Target, a glycerophosphodiester phosphodiesterase from Thermoprotei: MVSDVISFLSRKPFSIIGHRGAKGLGLDCENTLKGISYALNLGVDLVEVDVRLSKDKVPIILHDEDFGRVANVSLKPRDLLYDEIKLKIRIGGTEPVPSLREVLECVNGQSGLFIEIKEPEAVNPVLNVLKEYKYPEWVAIVSFHEEVLEKIAYMKPEIVTGLIYAKPPGKIIEAKKLKAKIVLPHFRLATAKAIAFAHKLKLKVVAWTVNKPEQIIKLAANKVDAIATDYPETALKTREKYKNKVKF

Starting minibinder, 65 residues: DELDDFFDEFGKFYGLSKDIVKKMKKMFKNLDDSNLADEIFDFLSKLDDEKKKLAIKMFQYALLL

In silico complex, binder last:
Amino acid sequence: MVSDVISFLSRKPFSIIGHRGAKGLGLDCENTLKGISYALNLGVDLVEVDVRLSKDKVPIILHDEDFGRVANVSLKPRDLLYDEIKLKIRIGGTEPVPSLREVLECVNGQSGLFIEIKEPEAVNPVLNVLKEYKYPEWVAIVSFHEEVLEKIAYMKPEIVTGLIYAKPPGKIIEAKKLKAKIVLPHFRLATAKAIAFAHKLKLKVVAWTVNKPEQIIKLAANKVDAIATDYPETALKTREKYKNKVKF
Amino acid sequence: DELDDFFDEFGKFYGLSKDIVKKMKKMFKNLDDSNLADEIFDFLSKLDDEKKKLAIKMFQYALLL
Repeated sequence: MVSDVISFLSRKPFSIIGHRGAKGLGLDCENTLKGISYALNLGVDLVEVDVRLSKDKVPIILHDEDFGRVANVSLKPRDLLYDEIKLKIRIGGTEPVPSLREVLECVNGQSGLFIEIKEPEAVNPVLNVLKEYKYPEWVAIVSFHEEVLEKIAYMKPEIVTGLIYAKPPGKIIEAKKLKAKIVLPHFRLATAKAIAFAHKLKLKVVAWTVNKPEQIIKLAANKVDAIATDYPETALKTREKYKNKVKF
Repeated sequence: DELDDFFDEFGKFYGLSKDIVKKMKKMFKNLDDSNLADEIFDFLSKLDDEKKKLAIKMFQYALLL
């Protein structure tokens, strides 16, 4: 019926994750229902979104600490009530800021969903939203912060987690100790040896952010499980080309 | 060769014993061994925290070579 998040990460030769939905299409498609819907309609295997908290602790979707870049408003979500954000802030001039609840309703098991938590204080509000949806199996929580993974492993160990890292030498062993099922290296750290080792530890490997077809092809040759990309249409076309080339 | 040099130089620089370096190098050369996960965690569990952190760092840097 509805696949779990690990199943969505198991597409051959690799899975494709729409980064912030479809960030490369423009501001109105970055962490918006418009960008998420576009990526879903293309047939991506997963989407990824970034979570922050409003003043009243509602999980909303935003990458930056403020709305300056995406909405030309120098205000922070922590200084605004959710209702104010919804009424006043327009991403790319047109799109409302989604809540996490709205993202869950939009995705609704059609793809996997990565929820990136940037700070430990958002763990409980995010878990409360997930509880309302009976902890959907198509969701994983990912973070740079080991403390986020530790809290989830303690509070709700059934939730799939992933550890994100960008600095050598990476954190594959640390992720296994933290009970993660996923490691998310910057693509430069996703060597064939690193991927093979992660697989021996029964971890999925998601490289980010991979936008160029030649980089996608290299990661496929290294046997990566998935890529996160700003350009899901380009990635889907590149995967099709790769499949046809391997057959020859 | 570059791999052997890396392990040996890392061990020398950080003061890891030759036994630790040789064991980690052997495990690295057998990355496709089905018992690798059990072997590496069993070995690491026998090290004090300082040596454990260095051995993990050495192994994971080698994955980037």

The target site comprises a loop (P168 to K171), the helical stretch after it (I172 to K177), and a largely helical patch from L189 to L201. Residues numbered 65 or below belong to the binder, and all higher ones to the target. Every structure and binding change here is a computational prediction, not an observation.

The first design carries D19->K, L31->V, S34->F and E39->A. L31 lies against target F197, S34 grazes K200, and D19 and E39 have no lasting contact. What follows for binding is a large predicted impairment. No reliable bound structure emerges, so the cause cannot be traced to any one substitution.

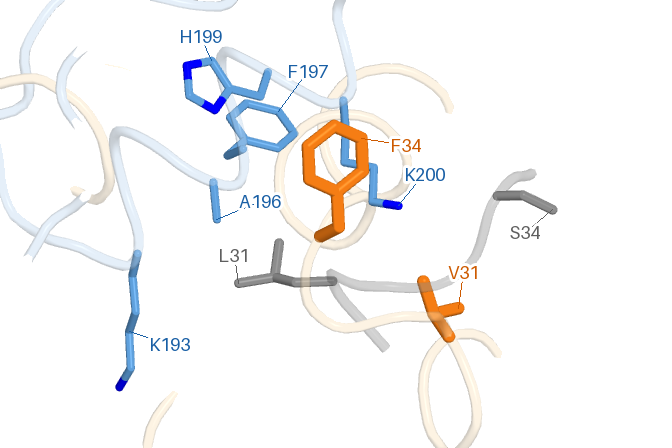
S34->F and L31->V overlaid on the earlier pose near target K193, F197 and K200, with old side chains gray, new ones orange and target residues blue. These views use one predicted model apiece and draw its polar contacts as dashes; some don't hold up in repeat predictions, and the text doesn't count them.

Next come L36->R and L65->F. L36, in a loop, rests on target F197 and K200, while L65 only brushes K193. The pair is predicted to be harmful to binding. R36 makes no stable contact, and F65 stays marginal. Trading a hydrophobic contact for a positive charge near a lysine is the likelier cause.

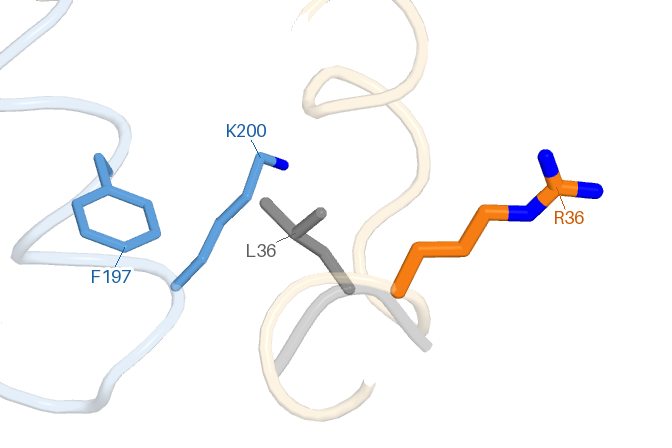
L36->R with target F197 and K200.

N35->D alters a loop residue that has no regular contact with the target. Afterwards, the binder is predicted to hold on more loosely than the working design, still the starting sequence. D35 finds no partner either, so the contacts leave this loss unexplained.

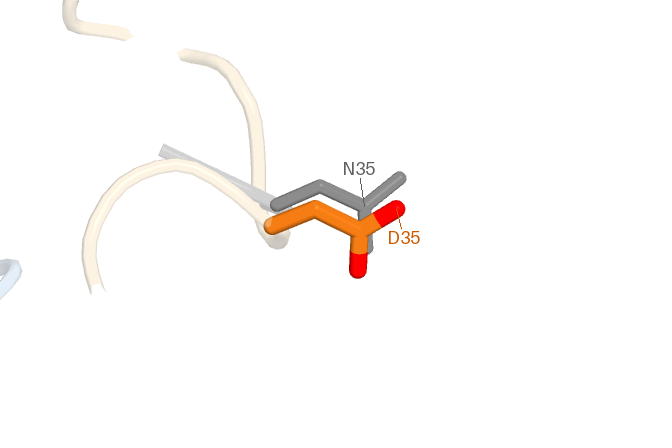
N35->D, with no target residue near enough to draw.

L63->M changes a helix 4 residue that nestles against target K193, A194 and F197 and hydrogen-bonds to T191 through its backbone. With methionine, the modelled binder holds the target far less firmly. The hydrogen bond and the A194 and F197 contacts survive, but packing on K193 goes. A flexible, unbranched chain probably fills this space less well than leucine.

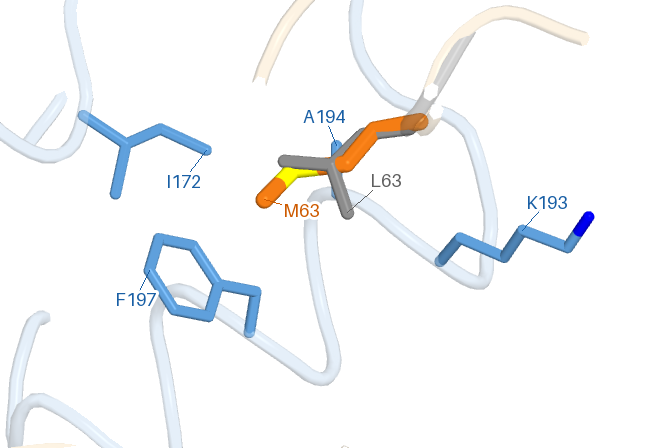
L63->M with target I172, K193, A194 and F197.

D32->N and Q60->W enter together. The D32 backbone hydrogen-bonds to target K200. Q60 lies against P169 and I173 and hydrogen-bonds to E174 and the backbone of G170, I172 and I173. Introduced into the working design, the pair produces a large predicted loss, with no dependable pose. Tryptophan is the main suspect, since its bulky ring cannot reproduce the bonds of a glutamine amide, but it is not tested alone.

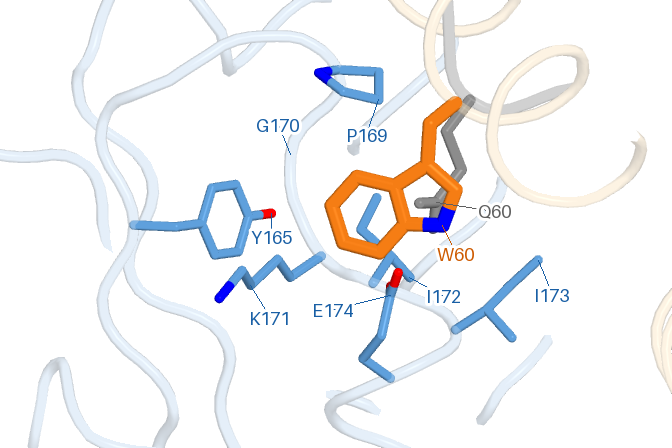
Q60->W overlaid on the earlier pose, beside target P169 to E174.

The next design combines L31->M, F41->M, K52->D and L63->R. L31 and L63 both meet target F197, F41 covers I173, K176, K177 and L201, and K52 skims K177. Incorporating all four is expected to reduce affinity sharply. The binder has no trustworthy placement. Putting a charge in L63's hydrophobic seat and removing the F41 ring are both plausible causes.

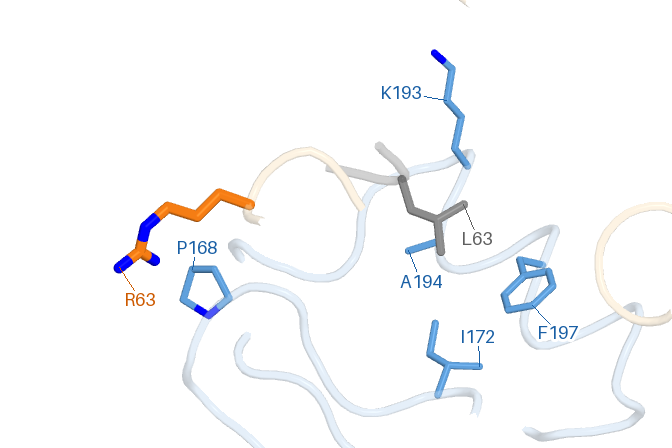
L63->R overlaid on the earlier pose, among target I172, K193, A194 and F197.

L31->E and I40->W replace two aliphatic residues that touch target F197. The predicted result is a severe impairment. E31 only grazes K200, and W40 lies on I173, which F41 no longer reaches. The backbone bond to K200 passes from D32 to N30. Uncovering F197 while crowding F41 probably unsettles the interface.

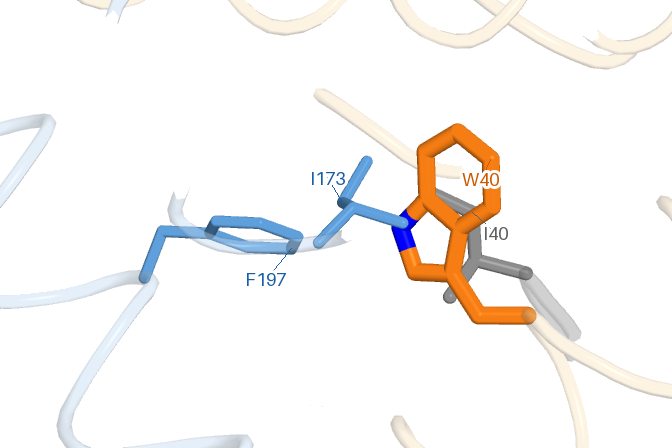
I40->W with target I173 and F197.

L31->N, L36->Q, K52->M and K57->E follow. Both leucines lean on target F197, L36 also meets K200, and the lysines lightly touch K177 and P169, respectively. For predicted binding, the set is harmful. Q36 packs against and hydrogen-bonds to K200, but D32 loses its bond there, and neither N31 nor Q36 reaches F197. M52 and E57 remain peripheral. The new polar contact apparently cannot repay the lost hydrophobic cover.

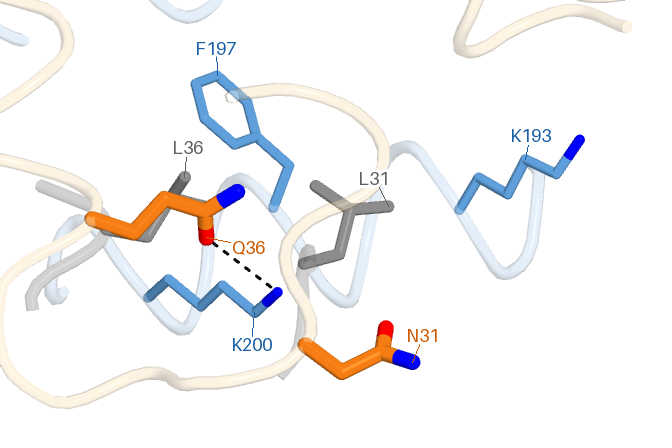
L36->Q and L31->N with target K193, F197 and K200.

F28->H and K57->G change a helix 2 ring resting on target K193 and a helix 4 residue at the edge of P169. After both, the binder is expected to grip more loosely than the working design. H28 loses steady contact, and G57 remains marginal. Histidine may suit the lysine's hydrocarbon stem less well, and glycine may destabilize its helix.

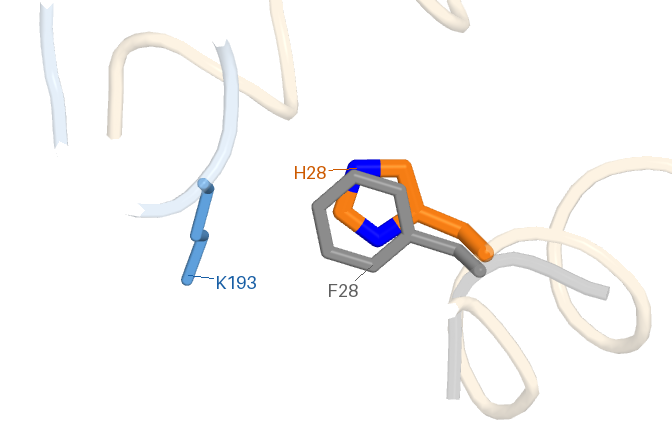
F28->H with target K193.

A37->V, K46->N, L54->E and I56->V are tried together. A37 just reaches target K200 and L201, I56 sits on I173, and K46 and L54 have no consistent contact. With these four, the modelled hold is much weaker. Yet V37 now packs against K200, V56 keeps I173, and N46 and E54 stay clear. The contacts offer little explanation, though a smaller residue at 56 or a disturbed binder fold could contribute.

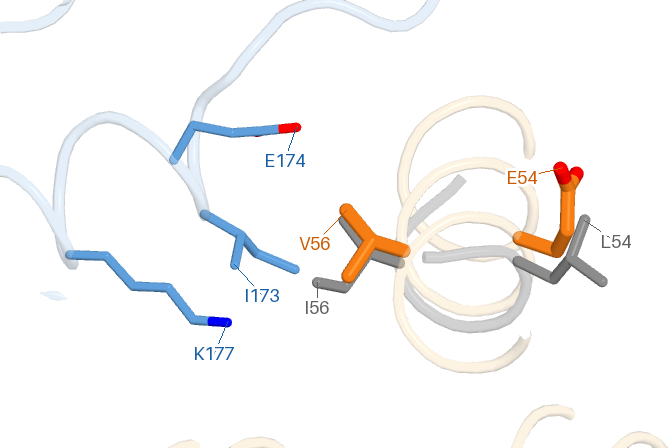
I56->V and L54->E with target I173, E174 and K177.

L63->E revisits the leucine seated against target K193, A194 and F197. In the working design it produces a large computed loss, and no convincing complex forms. Burying a carboxylate beside alanine and phenylalanine is probably too costly, even with a lysine nearby.

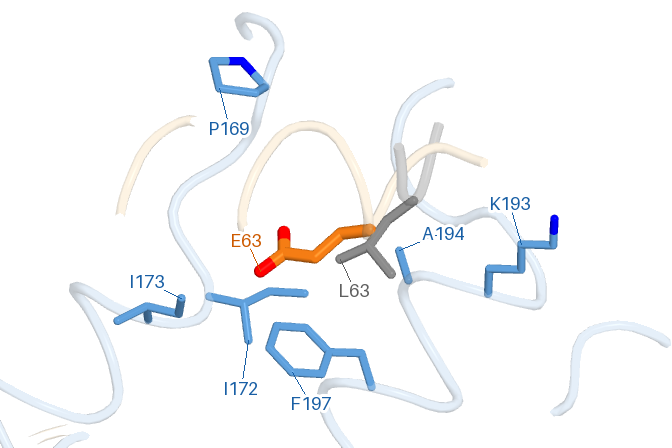
L63->E with target I172, K193, A194 and F197.

F59->Y adds a hydroxyl to a helix 4 ring that lies against target F197. Incorporating it is predicted to reduce affinity. Y59 keeps the contact, so the cause is not evident. The hydroxyl may be shielded from water without gaining a partner.

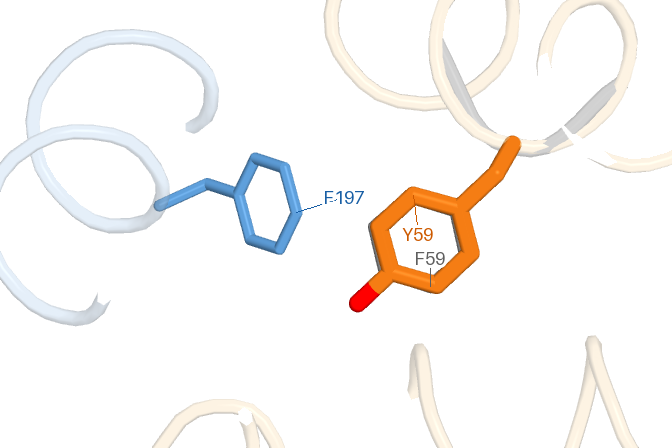
F59->Y with target F197.

The binder is next changed by L63->W, where leucine contacts target K193, A194 and F197. A major predicted impairment follows. No pose can be trusted, which suggests that an indole is too large for this space.

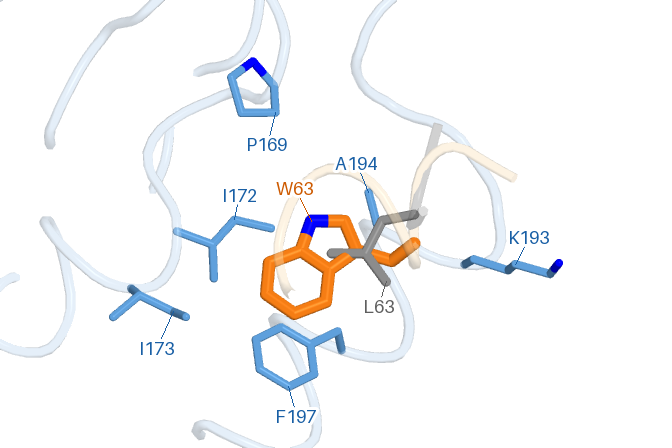
L63->W with target I172, K193, A194 and F197.

L63->F places a single ring at that same spot against target K193, A194 and F197. This is predicted to be very harmful. F63 retains all three contacts and the backbone bond to T191, so they do not account for the loss. Taken with the other replacements, it suggests that leucine's shape matters as well as its hydrophobicity.

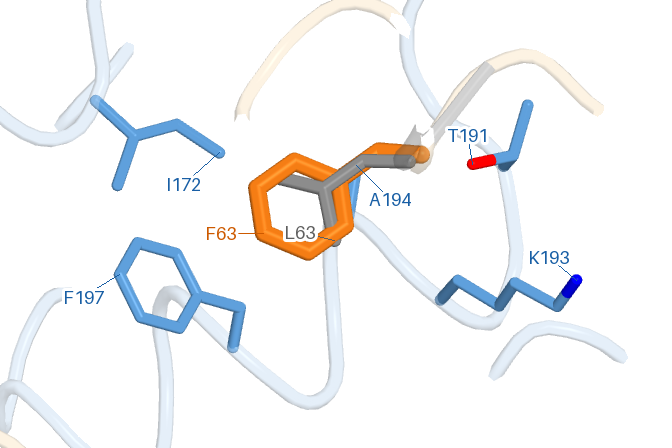
L63->F with target T191, K193, A194 and F197.

D32->F and K57->M come next. D32 offers only its backbone bond to target K200, and K57 barely reaches P169. After this pair, the binder is predicted to hold on more tightly, and the variant becomes the working design. F32 keeps the bond and adds packing on A196, while M57 stays marginal. Extra hydrophobic cover from the ring is the likely reason, although the two substitutions are not separated.

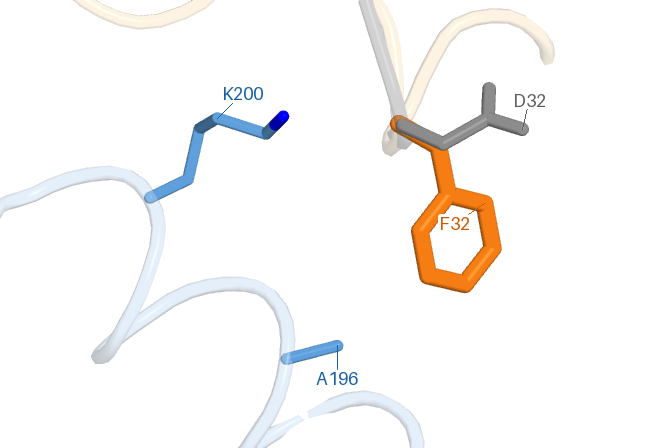
D32->F with target A196 and K200.

On this background come L31->V, N35->D, I40->L and K52->R. L31 now touches target K193 and F197, I40 touches F197, N35 is unengaged, and K52 sits near the like charge of K177. With all four, the modelled binder holds more firmly, and they are carried forward. V31 and L40 keep F197, D35 edges toward K200, and R52 still faces K177. L36 leaves F197 as F32 reaches it, while M57 settles on P169 and Q60 on K171.

The gain may come from this wider repacking, with no single substitution creditable. N35->D alone lowered predicted binding earlier, and L31->V belonged to a losing set, so context appears to matter.

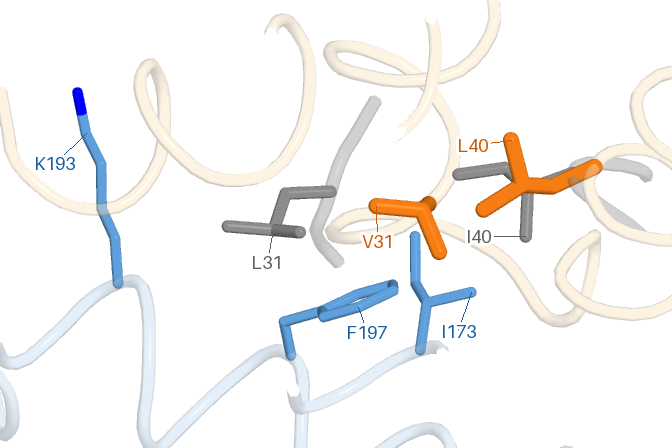
L31->V and I40->L with target I173, K193 and F197.

L63->M is tried again, with the leucine still against target K193, A194 and F197. Introduced into the updated working design, it produces a predicted loss, less severe than before. M63 again gives up K193 while keeping its other contacts, consistent with a poorer fit. Leucine stays.

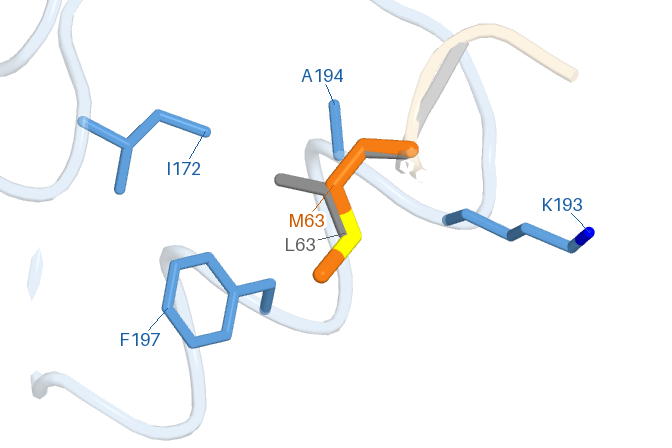
L63->M in the updated background, with target I172, K193, A194 and F197.

A37->V now comes alone, at a helix 3 alanine that only skims target L201. Incorporating it is predicted to boost affinity, and it is kept. V37 packs against K200 and L201, and V31 and F32 also close on K200, although L44 loses I173. Two extra methyl groups probably fill a gap along the lysine's stem. The earlier loss in a design containing V37 may therefore reflect its companions or the older background.

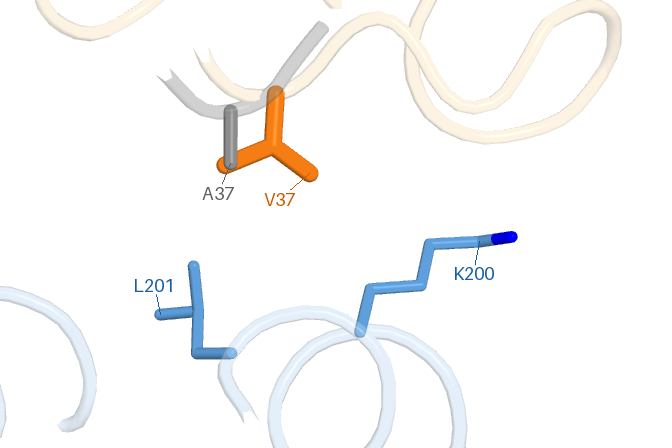
A37->V with target K200 and L201.

This last design is the best overall, with a confidently modelled interface and predicted binding far better than at the start. It carries L31->V, D32->F, N35->D, A37->V, I40->L, K52->R and K57->M.

Final sequence: DELDDFFDEFGKFYGLSKDIVKKMKKMFKNVFDSDLVDELFDFLSKLDDEKRKLAIMMFQYALLL

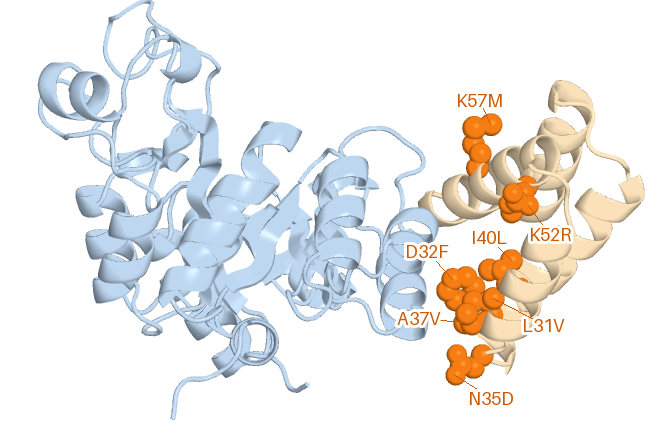
The final complex, with the target pale blue, the binder pale orange and side chains that differ from the start as orange spheres.

For this target, the predictions favor hydrophobic cover around F197, supplied by binder V31, F32, L40, F59 and L63. Position 63 is the clearest requirement, with leucine preferred to methionine, aromatic rings and charged residues. Phenylalanine is favored over tyrosine at 59. Target K200 is best met by nonpolar packing along its stem from V31, F32 and V37, with V37 also reaching L201. In the final model, D35 adds a salt bridge to K200.

On the other side of the site, the favored design keeps the Q60 amide bonded to target E174 and the backbone of G170, I172 and I173. F41 and I56 cover I173, while M57, Y61 and L64 lie along the proline loop, though none of these positions is tested alone. The predictions argue against replacing L63 and, less directly, against polar or charged residues at 28, 31 and 36 and tryptophan at 40 or 60.